Side-chain changes in a minibinder against a Duganella DUF551 protein

The target was a DUF551 domain-containing protein from Duganella, possibly a single domain of it, and the binder was a 66-residue helical miniprotein.

Target sequence: MFSISFPPIESEVIKFAHKWTEKLVAKDYKAAHEMLRYVAEHPGPSWAHGPNELRGWISNYGSDIPIDDEPNYVVTSISTAAGDRWDNYLDLKPDNEHYSDYVGRLDWWLPLNGEWSNLQASFDLAQVRSCVALF

Starting binder: GPPRKYTDEELDVIIDEGLAGIRAALDAGDRELARAILKAMVKLRTDEGVPQSDEFRNLTLEYRAQ

Folding the sequences together gives this model.
Amino acid sequence: MFSISFPPIESEVIKFAHKWTEKLVAKDYKAAHEMLRYVAEHPGPSWAHGPNELRGWISNYGSDIPIDDEPNYVVTSISTAAGDRWDNYLDLKPDNEHYSDYVGRLDWWLPLNGEWSNLQASFDLAQVRSCVALF
Amino acid sequence: GPPRKYTDEELDVIIDEGLAGIRAALDAGDRELARAILKAMVKLRTDEGVPQSDEFRNLTLEYRAQ
């Protein structure tokens, strides 16, 4: 089981995101979904709601509805991805204009089919008891 | 992330033209053209960070129903 202790530390958040990406490379969408300790009071993006939604969002390059049944995109290894990688955005601070347990945001770029892509997983970070949840 | 290629105004025009193109292709029974425009619009929206509209969703569902 993967968890991040409160308060969030940048290197631990980035390590968590790498582990999450490795589950996607392995096509283990159930494990990737289970890493996102989803908090029902804070509705996340549709792709975070279940393993099938996550797979579909990736396969269809960010769309909720497939155009056809053929999978088009899969997440591939960060270490071998071709092309230019954009810097991820990470901001670890409470924000009273969000919600009371909000502690940050991560924008995380995904390599698809061997190349860096414009598909971005955007996470809120929230405190859940002594841990930090990404959703 | 990468910088957007278009202004919001340019995107509105491109998206409106794409939606009209899908409508026209579906009306003509040209499934391959409708599919190509649908796929191009998904790529554009994701590359530019634009949310999916209800109109696009409904056209996609109509395409799939044929």

The site was mostly loop: the target's Y61 through D69, plus N72, W86, N118, L119 and the helical N60. The binder met it with helices 2 and 3, the loop between them and its N-terminal tail. All structures and binding effects here were predicted by computation, not measured. Each variant was built on, and compared with, the best design up to that point, called the baseline.

1. P3V, L38K and R57G together ranked worse. Binder P3 had rested on target W86 and L38 on target I67, while R57 had paired with target D64 and leaned on I65. The variant could not be placed reliably. A charge beside I67, a lost salt bridge and a glycine in helix 3 were all plausible, inseparable causes.

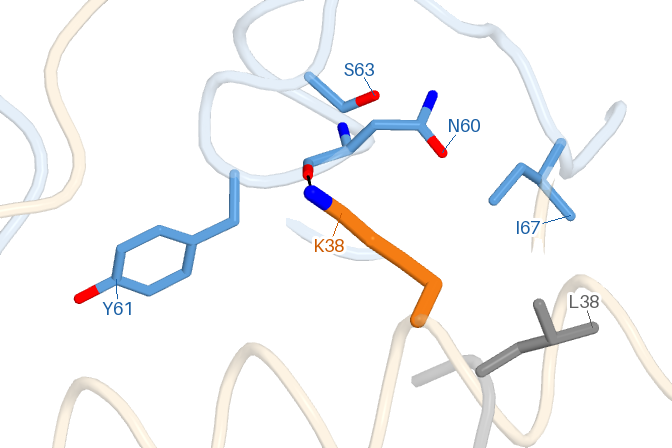
L38K near target N60, Y61, S63 and I67, with the old side chain gray, the new one orange and target residues blue. Throughout, dashed lines are the polar contacts of just the one model drawn; the text counts only contacts that most of the models share.

2. V13A, R31K and R45V scored above the start and formed the new baseline. None of these positions, in helices 1 and 2, touched the target steadily before or after. Any benefit was presumably indirect and could not be assigned to one change.

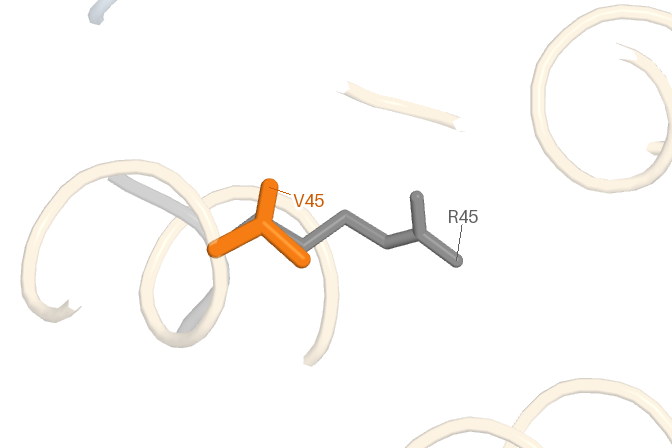
R45V, with no target residue close enough to draw.

3. K39L ranked about level, and the baseline stayed. The helix 2 lysine had lain against target I67 and formed a salt bridge with D68. Leucine kept only the nonpolar contact, suggesting that this bridge was dispensable here.

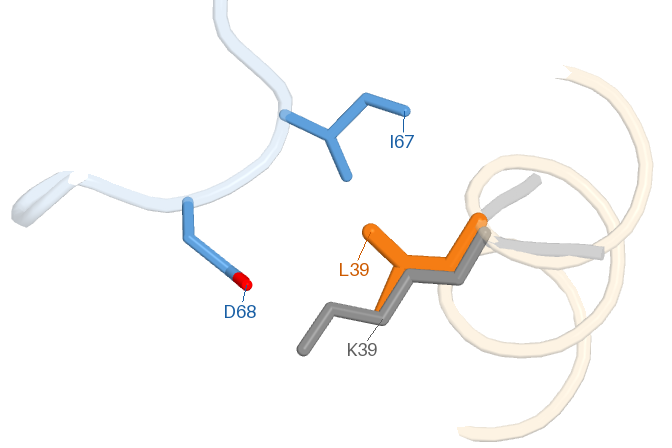
K39L beside target I67 and D68.

4. K5P made no real difference to predicted binding and was not kept. Neither residue made a lasting target contact from the N-terminal tail, which apparently tolerated a stiffer backbone in this design.

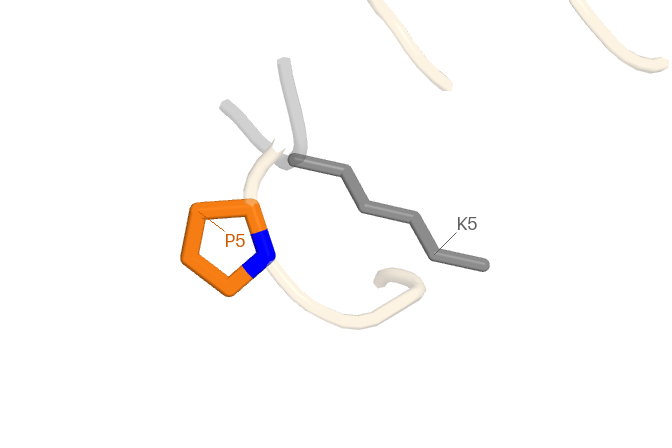
K5P, with no target residue within drawing range.

5. With R64S, the design scored on a par with the baseline, which stood. In helix 3, arginine had touched target P66, hydrogen-bonded to its backbone and paired with D69. Serine retained just the hydrogen bond, and binder L38 lost contact with target I67. The D69 salt bridge seemed optional at this stage.

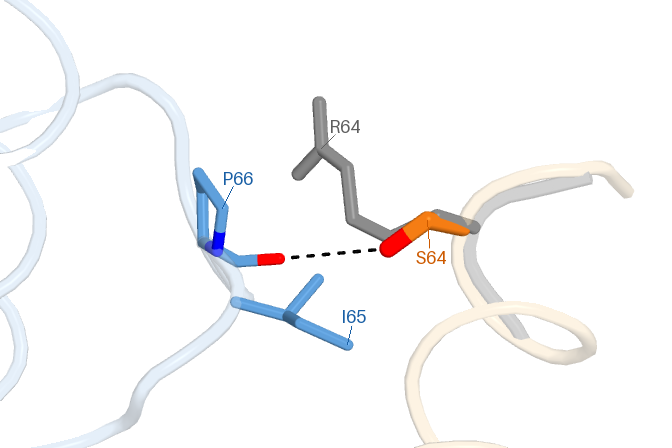
R64S near target I65 and P66, with the old binder laid onto the new pose.

6. K43D, Y63F and R64E underperformed badly in silico and were discarded. Binder K43 had grazed target Y61, Y63 had sat against I67, and R64 had engaged P66 and D69. No trustworthy pose emerged. Swapping two positive charges for negative ones near an acidic loop may have caused repulsion, though no change was isolated.

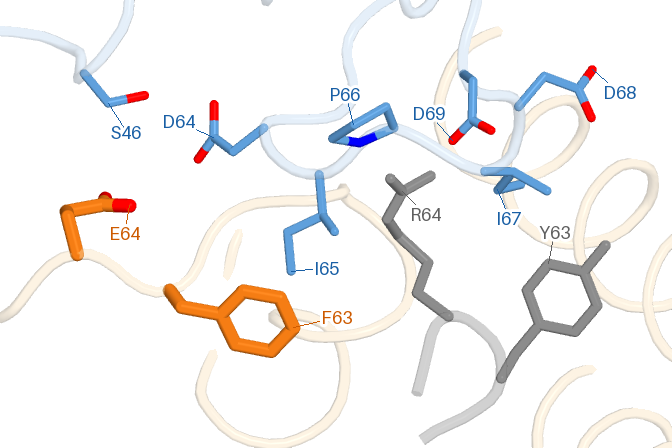
R64E and Y63F laid onto the earlier pose, near target S46 and D64 through D69.

7. G1A, L38E and R64E made the binder far less likely to bind, by the model, and were dropped. Binder G1 had only brushed target W86, D87 and W109. The glutamates replaced a nonpolar partner of target I67 and the positive partner of D69, and the model found no convincing complex. Unwelcome negative charge was again a reasonable guess.

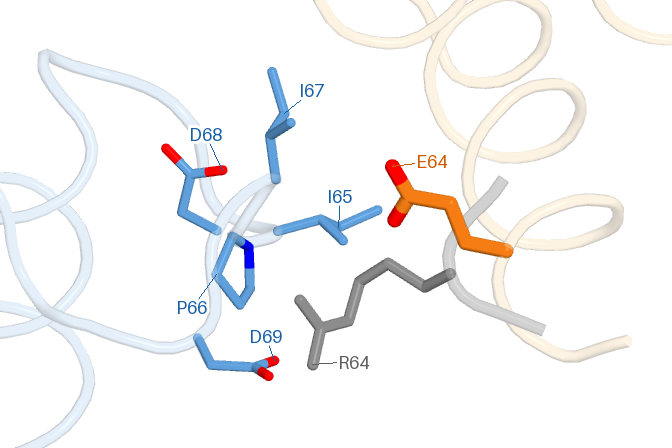
R64E laid onto the earlier pose, beside target I65 through D69.

8. G1Y, K39N and Y63F ranked much like the baseline and were not adopted. The new tyrosine lay on target W109 and hydrogen-bonded to D107 and Q120. Binder N39 kept the I67 contact without the D68 bridge, and F63 met I67 as tyrosine had. The added contacts brought no net gain, although opposing effects could have cancelled.

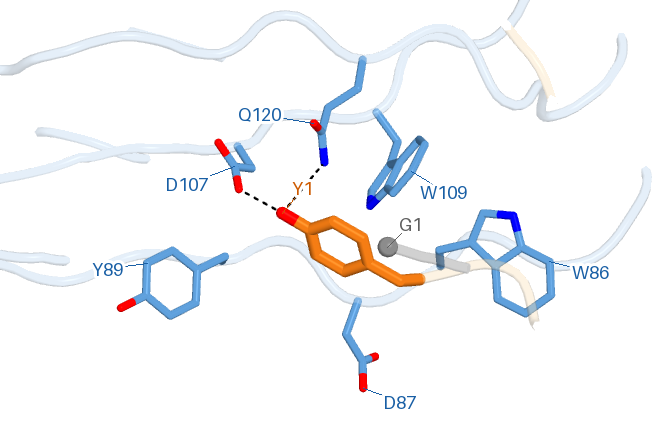
G1Y among target W86, D87, Y89, D107, W109 and Q120.

9. T46D was predicted to impair binding severely, leaving the baseline in place. From helix 2, threonine had hydrogen-bonded to the backbone of target Y61 and nestled against Y61 and L119. With aspartate, the pose became uncertain. This spot probably needed threonine's mix of hydroxyl and methyl, and penalized a partly buried charge.

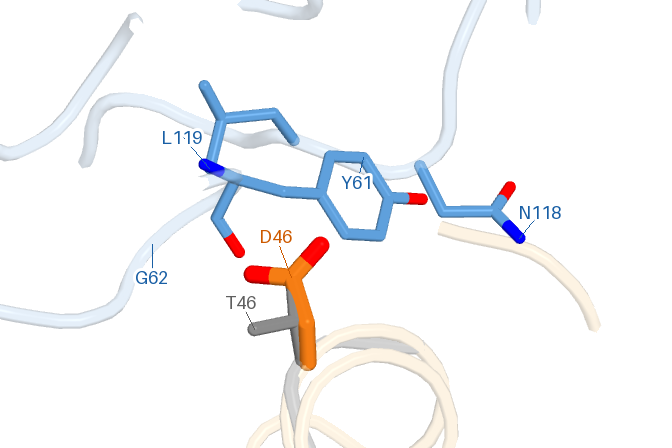
T46D laid onto the earlier pose, near target Y61, G62, N118 and L119.

10. V42M scored below the baseline and was set aside. Valine in helix 2 had touched target S63, whereas methionine also reached N60, Y61 and I67. The wider reach did not help, perhaps because a long, flexible side chain crowded the loop.

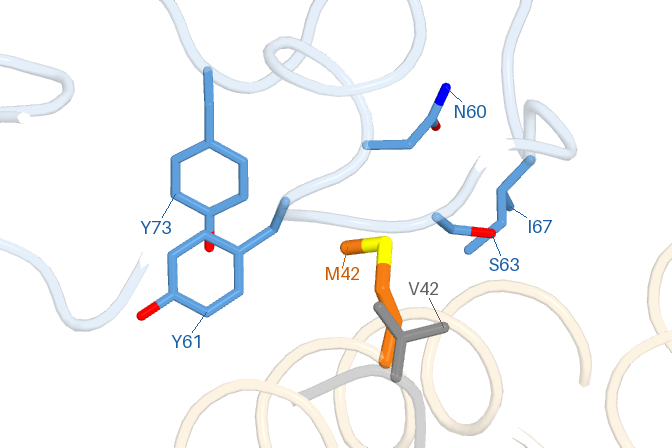
V42M among target N60, Y61, S63, I67 and Y73.

11. T60V outperformed the baseline in silico and replaced it. Threonine in helix 3 had contacted target I65, and valine contacted both I65 and I67. Trading a hydroxyl for a methyl at nearly constant size likely suited those isoleucines. Binder K39 also gained a hydrogen bond to target N72, and Q52 bonded to the backbone of G62 and D64, while R64 stopped resting on P66.

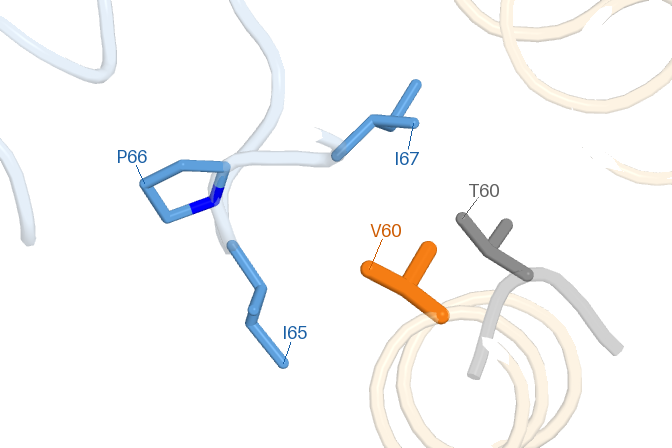
T60V beside target I65, P66 and I67.

12. K39L, tried on this new baseline, ranked far worse and was rejected. Leucine touched target I67 and N72 but could supply neither lysine's D68 salt bridge nor its recent N72 hydrogen bond. Binder R35 picked up a bond to N72, yet Q52 lost its bonds to the target backbone and T46 left L119. Since K39L had been neutral earlier, lysine seemed to matter more within the polar network that accompanied V60.

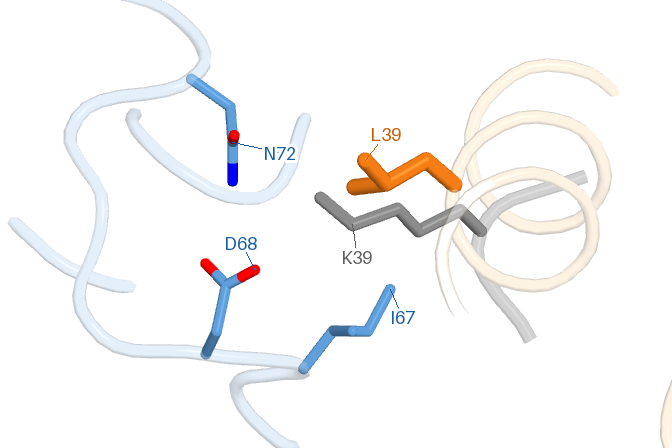
K39L beside target I67, D68 and N72.

13. K5P, also repeated, scored far below the baseline and was not carried forward. Position 5 still had no steady target contact. Binder Q52 lost its bond to the backbone of target G62, and R57 no longer lay against D64, but these distant shifts did not readily explain so large a drop.

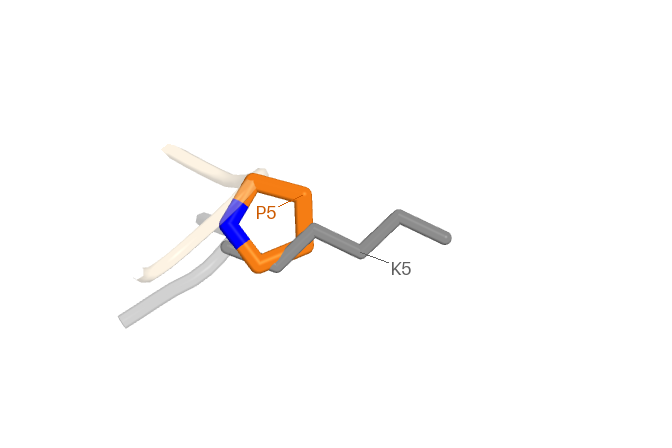
K5P, with no target residue near enough to show.

14. G21A was predicted to improve binding and entered the baseline. Neither residue, in helix 1, engaged the target steadily. Alanine favors helices more than glycine does, so it may have firmed up the binder's fold.

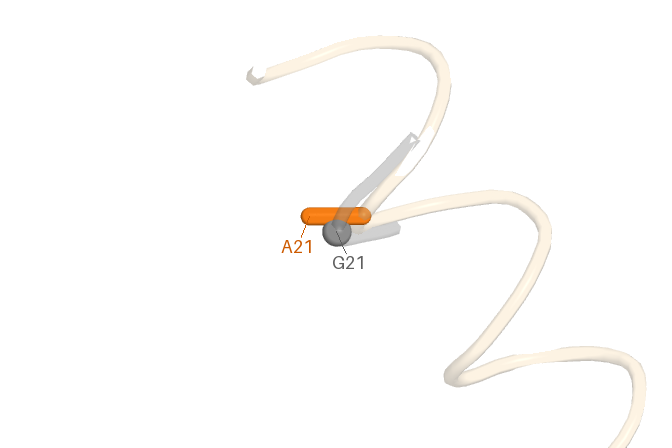
G21A, with no target residue close enough to appear.

15. R64P ranked much worse, so arginine stayed. It had been hydrogen-bonding to the backbone of target P66 and I67 and pairing with D69. The proline variant had no dependable pose. Given serine's earlier tolerance, distortion of the end of helix 3 and lost hydrogen bonding seemed likelier causes than the missing charge alone.

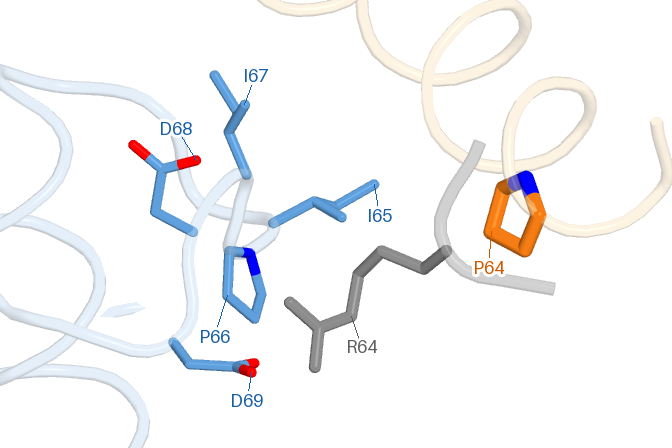
R64P beside target I65 through D69.

16. P2A, V42L and V60I were together predicted to impair binding greatly and were not kept. Binder A2 traded proline's contacts with target W86 and N118 for a backbone hydrogen bond to N118. L42 spread beyond S63 and I67 to N60 and Y61, while I60 kept I65 but lost I67. Binder T46 also lost its Y61 hydrogen bond and L119 contact. The larger side chains may have pushed the helices out of position, but no single change could be blamed.

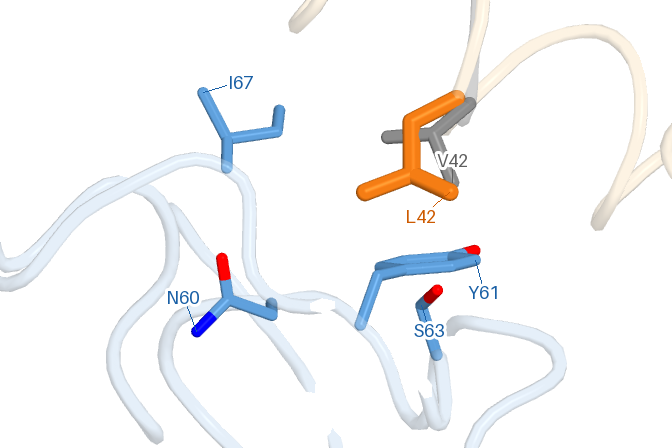
V42L near target N60, Y61, S63 and I67, with the old binder laid onto the new pose.

17. R35A underperformed in silico, and the baseline held. Arginine in helix 2 had formed a salt bridge with target D68, which alanine could not reach. Despite small gains elsewhere, binder V42 lost target I67, T46 lost L119 and Q52 lost its G62 bond. The bridge probably helped seat the helix.

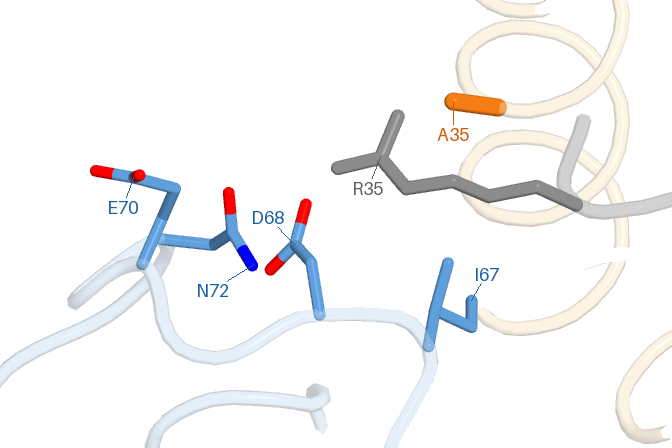
R35A near target I67, D68, E70 and N72.

The best design overall carried V13A, G21A, R31K, R45V and T60V. It ranked far better than the start, with a confidently predicted interface.

Final binder: GPPRKYTDEELDAIIDEGLAAIRAALDAGDKELARAILKAMVKLVTDEGVPQSDEFRNLVLEYRAQ

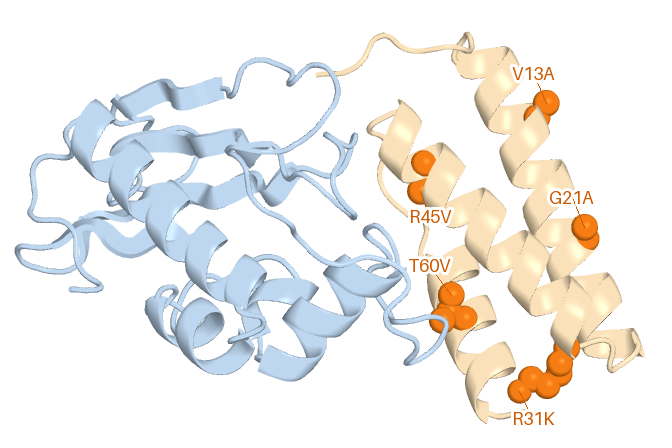
The final complex, with the target pale blue, the binder pale orange and side chains differing from the start as orange spheres.

For this target, the predictions favored nonpolar cover for I65 and I67, supplied by binder L38, V42, V60, L61 and Y63, with compact valines at 42 and 60. They favored positive partners for the acidic loop: binder R35 and K39 for target D68, R57 for D64 and, less critically, R64 for D69. Binder T46 and D47 held the target's Y61, N118 and L119 patch, Q52 bonded to the loop backbone, and P2 and P3 rested on W86. Away from the interface, they preferred alanine to glycine at binder position 21.

The predictions argued against aspartate at 46, extra bulk at 42 and proline at 64, and, from combined changes only, against charge at 38 and new acids at 43 or 64. Once V60 was present, they also disfavored K39L and K5P, so a change that looked harmless on one baseline needed rechecking on the next.